Client: The target is a PspA/IM30 family protein from unclassified Nitrospirota.

Target sequence: MMSRFRRFKSDFRTGWAKVRQGTAKVADRSLEEMEFLRLKFQLYKVEDQIKEHLRAAGERAFQLIERKGGGVLEDKEIQDLFRKVDQLKQEEARIRFEMDQIKDQG

Starting nanobody, numbered sequentially: QVQLQESGGGLVQPGGSLRLSCAASGDISRVDIMGWYRQAPGHQRELVAVKARSGSTVYTESVKGRFTISRDNARKMVYLQMNSLKPEDTAVYYCNATEFPGGDLTGGDERYWGQGTQVTVSS

Modelled complex:
């Protein structure tokens, strides 16, 4: 079961190595690799934004508990932060889907 | 595993140039991508430039045409030539090395970071 994942990883790395050969097919794979890398770094950016919004929500929730003993789920700022996280998770799913389509074509 | 040490930061006037260097130590045989990120005060760390083992490069839009990344795998070095520097380029610059051990769909990327080098562009 884990060996299938490791073989998939090996095939993926073999594909990147072939891009270094300097032919017309290599040029096509270089464009695919660049697209994959752009998506990967876009994904990192989305993940960092999610982490920041969740950090802010946690900080706000802690303040609400200390001052008022609750009201976390009713707080407008927390609701807005969670809406932003939901939107970013949808974007994360789109990016992961596009990255998967590149691997399936390669 | 992989340790990274940056050098070459400093104070420079707008329009000037700097060359950042990053020395890697340890086993880099599995490192797929090396590159540079930067973080200005009050901002998230952002991609500047990366170079894959294959030679493919990605630059953030604001540095295209001004910055050039190069990589010497035999010497375990990555460099960032920064020309036409602007005040907006002021940040701590971090070297990064990344391994894709499970493929990006399965997670488990290994990311190694240097301690950072300060670049300040000021008149």
């Amino acid at each position: 079961m884990m060996s299938r994942f490791r073989r998939f990883k090996s095939d993926f790395r073999t594909g990147w190595a072939k891009v270094r050969q300097g032919t017309a097919k290599v040029a096509d794979r270089s464009l695919e690799e660049m697209e994959f890398l752009r998506l990967k770094f876009q994904l990192y950016k989305v993940e960092d934004q999610i982490k920041e919004h969740l950090r802010a929500a946690g900080e706000r929730a802690f303040q609400l508990i200390e001052r008022k003993g609750g009201g976390v789920l009713e707080d407008k700022e927390i609701q807005d932060l969670f809406r932003k996280v939901d939107q970013l998770k949808q974007e994360e799913a789109r990016i992961r889907f596009e990255m998967d389509q590149i691997k399936d074509q390669g | 595993q992989v340790q990274l040490q940056e050098s070459g930061g400093g104070l420079v006037q707008p329009g000037g140039s700097l060359r950042l260097s990053c020395a890697a130590s340890g086993d880099i045989s599995r490192v797929d991508i090396m590159g540079w990120y930067r973080q200005a005060p009050g901002h998230q760390r952002e991609l500047v430039a990366v170079k894959a083992r294959s030679g493919s490069t990605v630059y953030t839009e604001s540095v295209k045409g001004r910055f050039t990344i190069s990589r010497d795998n035999a010497r375990k070095m990555v460099y960032l030539q920064m020309n036409s520097l602007k005040p907006e380029d002021t940040a701590v610059y971090y070297c990064n090395a990344t391994e894709f051990p499970g493929g990006d769909l399965t997670g488990g990327d290994e990311r190694y970071w240097g301690q950072g080098t300060q670049v300040t562009v000021s008149s």

Consultant: Every structure and effect on binding here is a computed prediction, with nothing measured.

Client: The first step combines R30E and I33F in CDR1 with R111Y in CDR3. What happens?

Consultant: The modelled interface deteriorates, and the starting design remains the baseline. Originally, binder R30 sits near the like-charged target K9, I33 rests against target L37 and F41, and R111 against target Y44. The variant has no reliable pose, and no single mutation can be blamed.

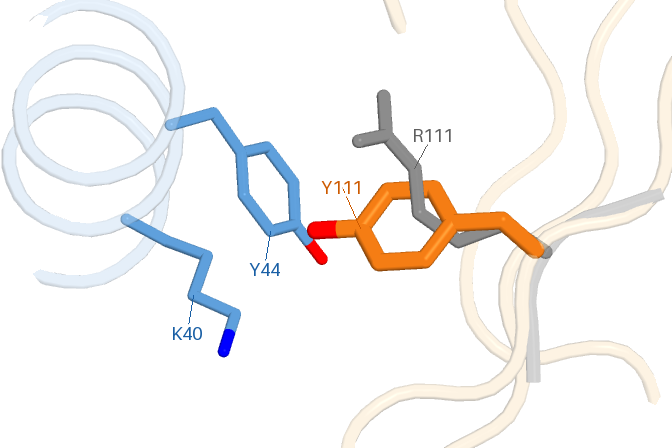
R111Y overlaid on the earlier pose near target K40 and Y44, with the old side chain gray, the new one orange and target residues blue. In every panel, a dashed line is a polar contact in that particular model; the text follows the consensus of the predictions, so the two can differ.

Client: What about S54L in CDR2, with N96W and L105Y in CDR3?

Consultant: This ranks better and becomes the baseline. Binder L54 packs against target E33, where serine made a hydrogen bond. W96 meets target Y44, whereas asparagine had no steady partner. L105 only grazed target M99, but Y105 lies against target D100 and K103 and hydrogen-bonds to D100 and, through backbone, R96.

The pose also shifts: binder Y37, for example, leaves target F41 to hydrogen-bond with D48. Larger side chains plausibly cover more surface, but their contributions cannot be separated.

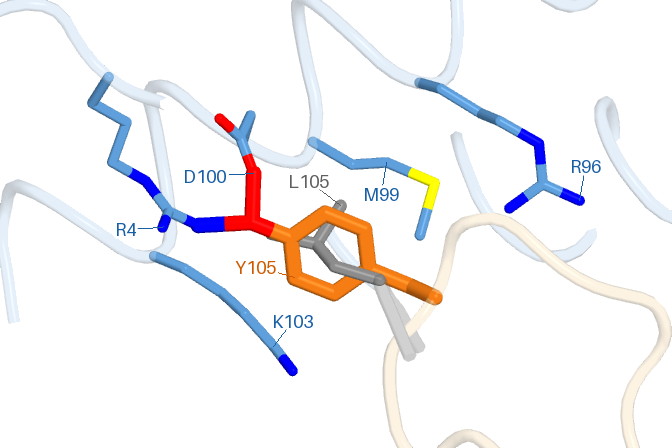
L105Y with target R96, M99, D100 and K103.

Client: And R111G alone?

Consultant: It is predicted to be severely damaging. In the baseline, binder R111 forms salt bridges with target E47 and D48, despite the positive K51 nearby. Glycine has neither reach nor charge, which probably explains why no dependable pose emerges.

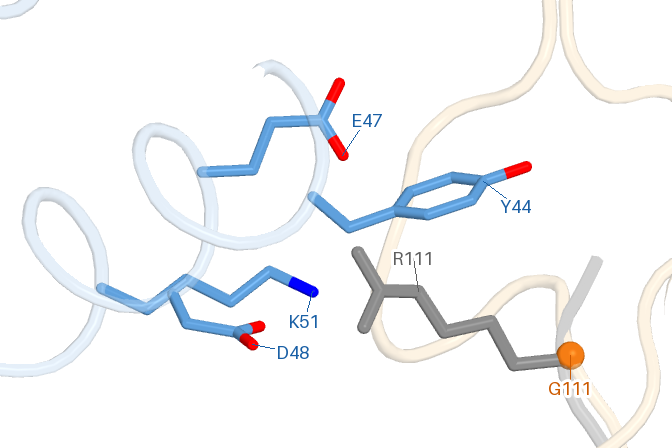
R111G overlaid on the earlier pose near target Y44, E47, D48 and K51.

Client: How does T106G in CDR3 fare?

Consultant: It is predicted to be neutral, so threonine stays. Either residue only brushes target R96, suggesting this side chain contributes little here.

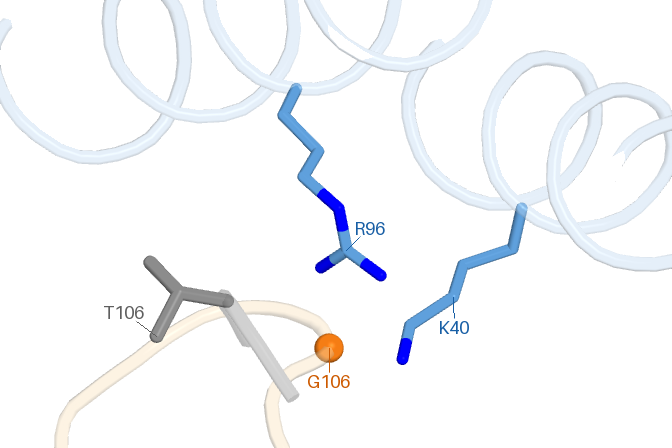
T106G near target K40 and R96, with the old binder overlaid on the new pose.

Client: What does V58F do in CDR2?

Consultant: It underperforms badly in silico. Binder V58 nestles against target L37, R38 and F41, while the phenylalanine variant finds no convincing placement. The ring is probably too bulky for that spot.

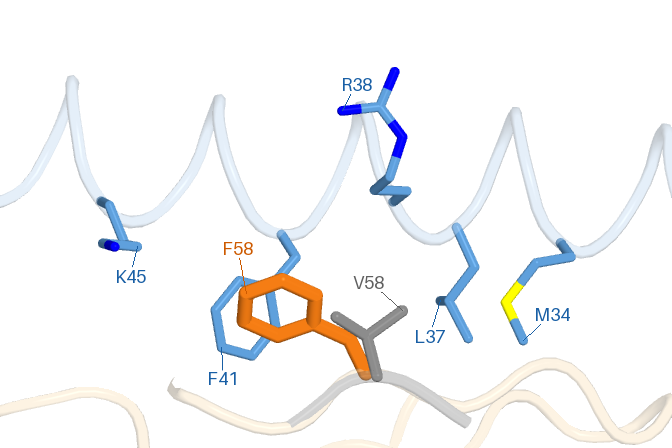
V58F overlaid on the earlier pose near target L37, R38 and F41.

Client: Suppose V58F comes with S56N in CDR2 and Y105F.

Consultant: That ranks far worse, with no reliable pose. Binder S56 had hydrogen-bonded to target E33, and phenylalanine lacks the hydroxyl that Y105 can offer target D100. Since V58F is damaging alone, this says little about the other two.

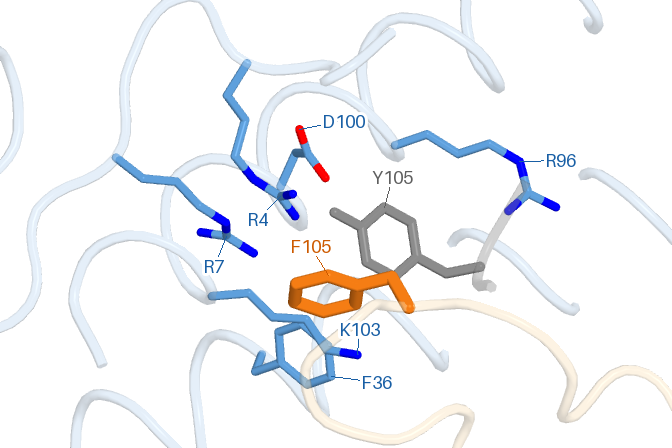
Y105F overlaid on the earlier pose near target R96, D100 and K103.

Client: What about R111H?

Consultant: The modelled interface deteriorates, and the pose is uncertain. Histidine is shorter than arginine and mostly uncharged, so it probably cannot sustain the salt bridges to target E47 and D48. As with glycine, the loss points to a need for a long, positive side chain.

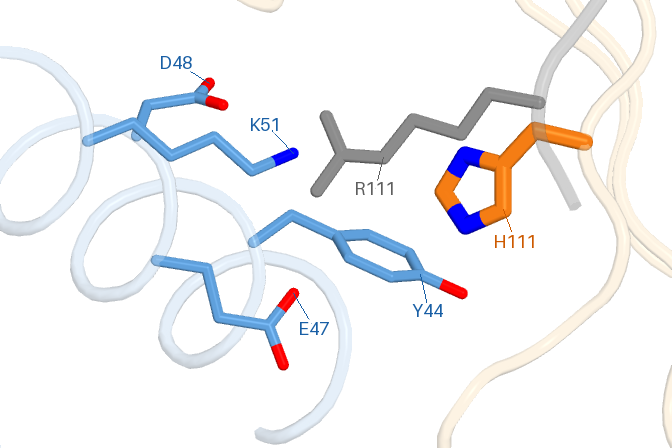
R111H with target Y44, E47, D48 and K51.

Client: And V50Q in CDR2?

Consultant: It is predicted to be strongly deleterious. Binder V50 sits on the hydrophobic target L37 and F41, and the variant has no trustworthy pose. Burying a longer, polar side chain there is likely to be costly.

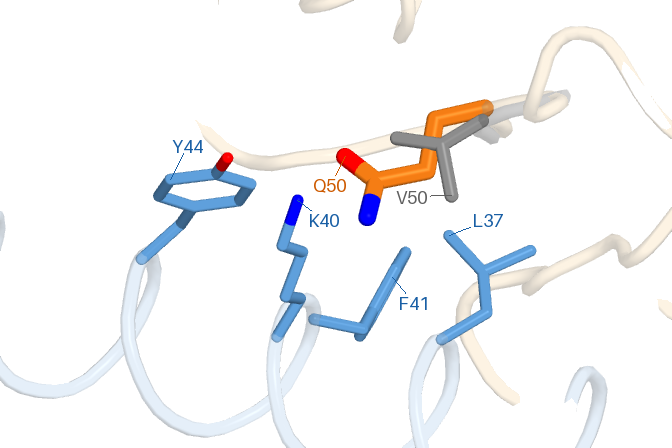
V50Q overlaid on the earlier pose near target L37 and F41.

Client: How about Y59K in CDR2, together with T98L and Y105R in CDR3?

Consultant: The combination ranks much worse and yields no credible pose. Binder Y59 and T98 only skimmed target F41 and Y44, respectively, while Y105 engaged target R96, D100 and K103. Arginine might be repelled by the positive members of that group, but no mutation is isolated here.

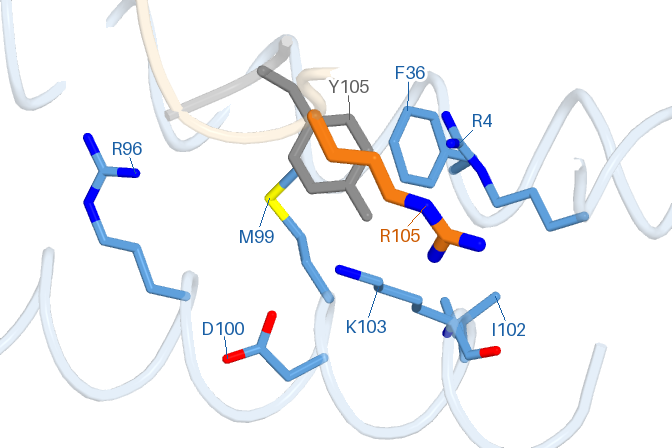
Y105R with target R96, D100 and K103.

Client: What comes of D109E in CDR3?

Consultant: The modelled interface improves, making this the baseline. Aspartate hydrogen-bonded to target Y44. Glutamate keeps that bond, packs against the ring and adds a salt bridge to target K40, presumably because its extra methylene extends the same charge farther. Meanwhile, binder R45 takes over from R111 in pairing with target D48.

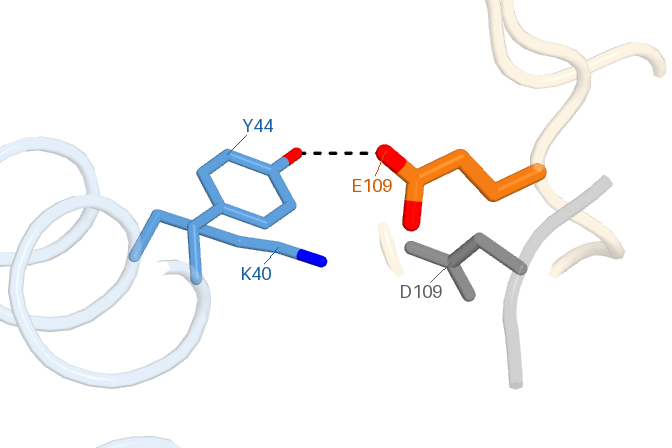
D109E with target K40 and Y44.

Client: What if the mutation is V50R?

Consultant: It underperforms by a wide margin in silico. Valine's packing on target L37 and F41 gives way to an unresolved pose. Arginine and glutamine are both longer and more polar, so this position seems to need something compact and hydrophobic.

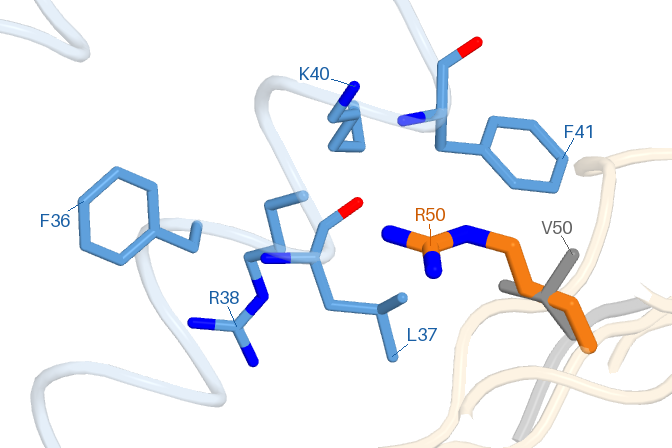
V50R overlaid on the earlier pose near target L37, K40 and F41.

Client: And A52E in CDR2?

Consultant: It ranks worse. Alanine touches target E33 and L37, but glutamate keeps only L37, and binder L54 loses its hold on target R29 and E33. A new salt bridge between binder D32 and target K40 does not compensate. The added acid may repel target E33 and displace the loop.

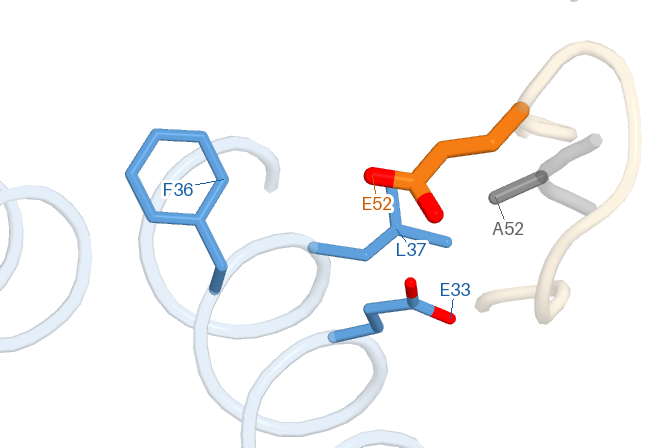
A52E with target E33, F36 and L37.

Client: How does T106E do?

Consultant: It is predicted to be tolerated, without gain, and is not carried forward. Threonine by now rests against target K103, whereas glutamate finds no steady partner. Like the glycine result, this suggests a forgiving position.

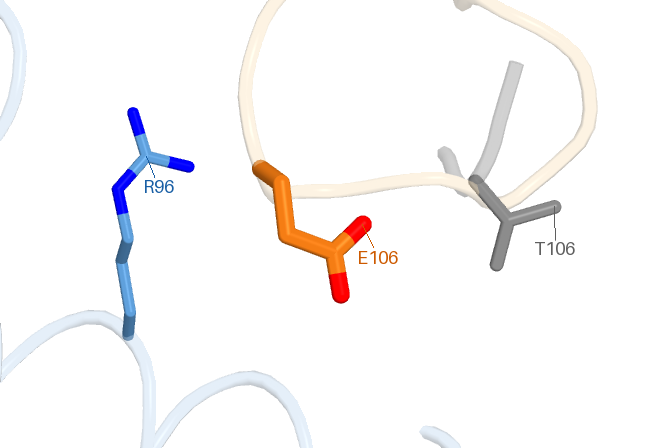
T106E near target R96, with the old binder overlaid on the new pose.

Client: What about S56F?

Consultant: The modelled interface deteriorates sharply, leaving no dependable pose. Binder S56 tucks against target E33 and M34, hydrogen-bonding to E33 through both side chain and backbone. Phenylalanine removes the hydroxyl and probably crowds that close approach.

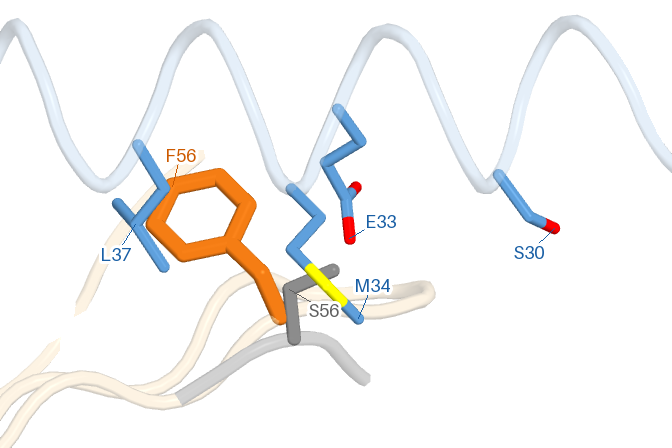
S56F overlaid on the earlier pose near target E33, M34 and L37.

Client: And T98V?

Consultant: It is predicted to be highly advantageous and becomes the baseline. Its own contacts do not explain why, since both residues just graze target Y44. Elsewhere, binder R45, D104 and T106 gain packing against target D48, K103 and M99, respectively. Swapping a hydroxyl for a methyl while keeping the branched shape may settle CDR3, but that is conjecture.

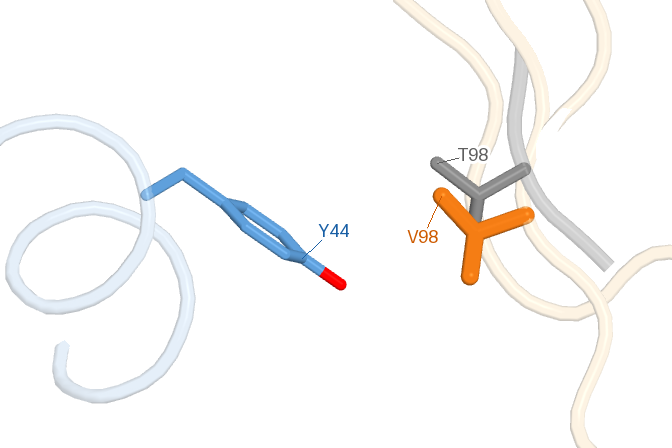
T98V with target Y44.

Client: What does D104N do in CDR3?

Consultant: It ranks about level, so aspartate stays. Binder D104 packs against target K103 and forms a salt bridge with it, while asparagine hardly reaches it. That pair seems dispensable, perhaps because water competes for such charges.

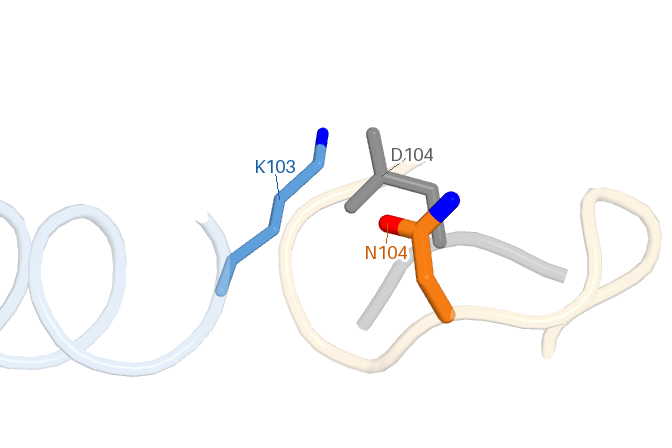
D104N with target K103.

Client: How about V58S?

Consultant: It underperforms in silico. Serine retains contact with target F41 but loses valine's packing on L37 and R38. Taken with V58F, this suggests the position needs enough hydrophobic bulk to fill the space without overfilling it.

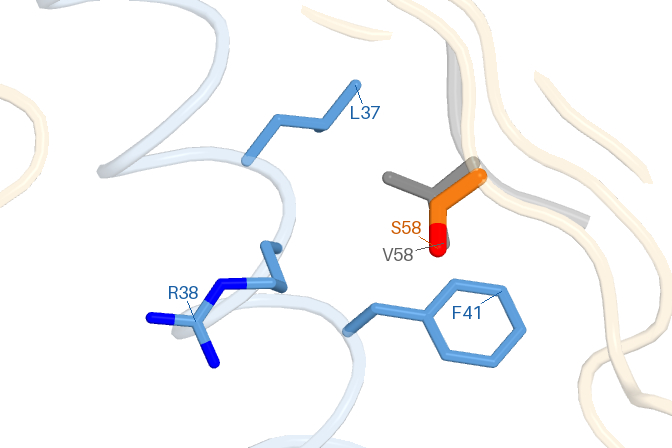
V58S with target L37, R38 and F41.

Client: What happens with L54S, W96N and Y105L together?

Consultant: Reverting them is predicted to be very damaging, and no reliable pose remains. In the baseline, binder L54 contacts target R29 and E33, and W96 meets target Y44. Y105 now lies against target F36, with a backbone hydrogen bond to K40. The trio still appears to matter, though individual shares remain unknown.

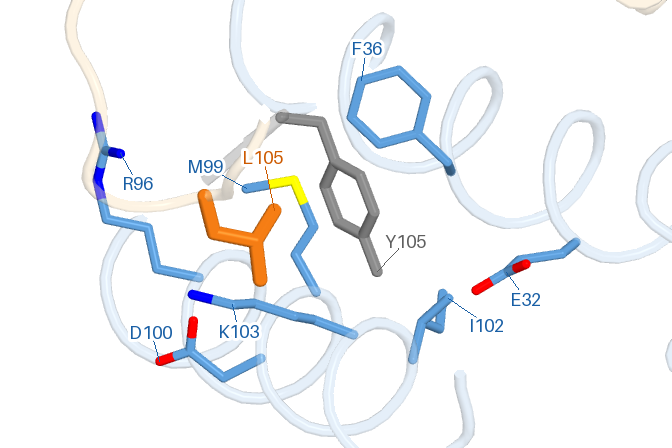
Y105L overlaid on the earlier pose near target F36, D100 and K103.

Client: And S56R?

Consultant: It ranks far worse. Serine's contacts with target E33 and M34 vanish, and arginine instead lies against target F41 and Y44, forming a salt bridge with D48. Binder R53 and G55 also lose their backbone hydrogen bonds to target E33. Like phenylalanine, arginine seems too large for the original site, and the new salt bridge does not make up for that.

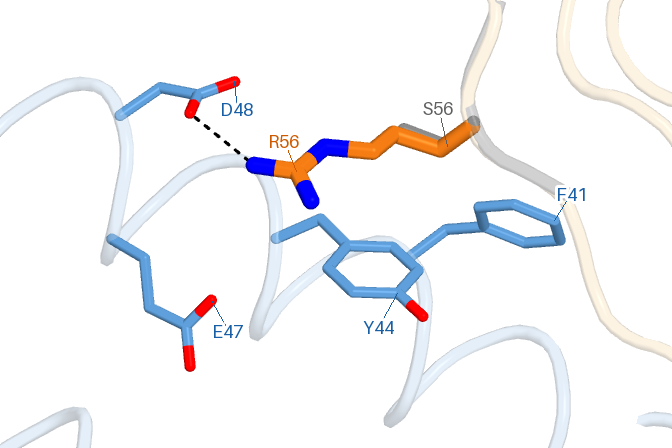
S56R near target F41, Y44, E47 and D48, with the old binder overlaid on the new pose.

Client: Which design is best overall?

Consultant: The one carrying S54L, N96W, T98V, L105Y and D109E. It ranks far better than the start, and its interface is predicted with confidence.

Its sequence is: QVQLQESGGGLVQPGGSLRLSCAASGDISRVDIMGWYRQAPGHQRELVAVKARLGSTVYTESVKGRFTISRDNARKMVYLQMNSLKPEDTAVYYCWAVEFPGGDYTGGEERYWGQGTQVTVSS

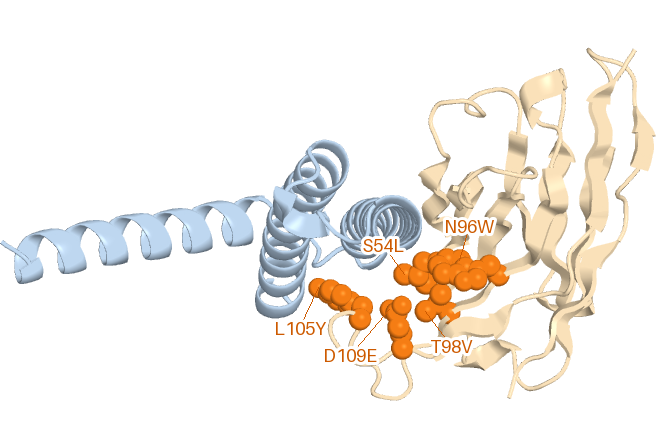
The final complex, with the target pale blue, the binder pale orange and side chains differing from the start as orange spheres.

Client: So what does this target want from a binder?

Consultant: The predictions favor a close fit along the helical face from target R29 to E52. Target L37 and F41 suit compact hydrophobic residues, here binder V50 and V58. Target E33 is gripped by the CDR2 backbone and the small, polar S56, with a small, uncharged A52 alongside.

Farther along, the predictions favor glutamate at binder 109, reaching target K40 and Y44, and arginine at 111, pairing with target E47. Valine is preferred to threonine at 98, apparently for indirect reasons, while binder L54, W96 and Y105 are supported only as a group.

They disfavor long polar residues at binder 50, bulk at 56, an acid at 52, either a large ring or a small polar residue at 58, and losing the arginine at 111. Binder 104 and 106 tolerate the substitutions tried, so a visible contact, even a salt bridge, need not add to predicted binding.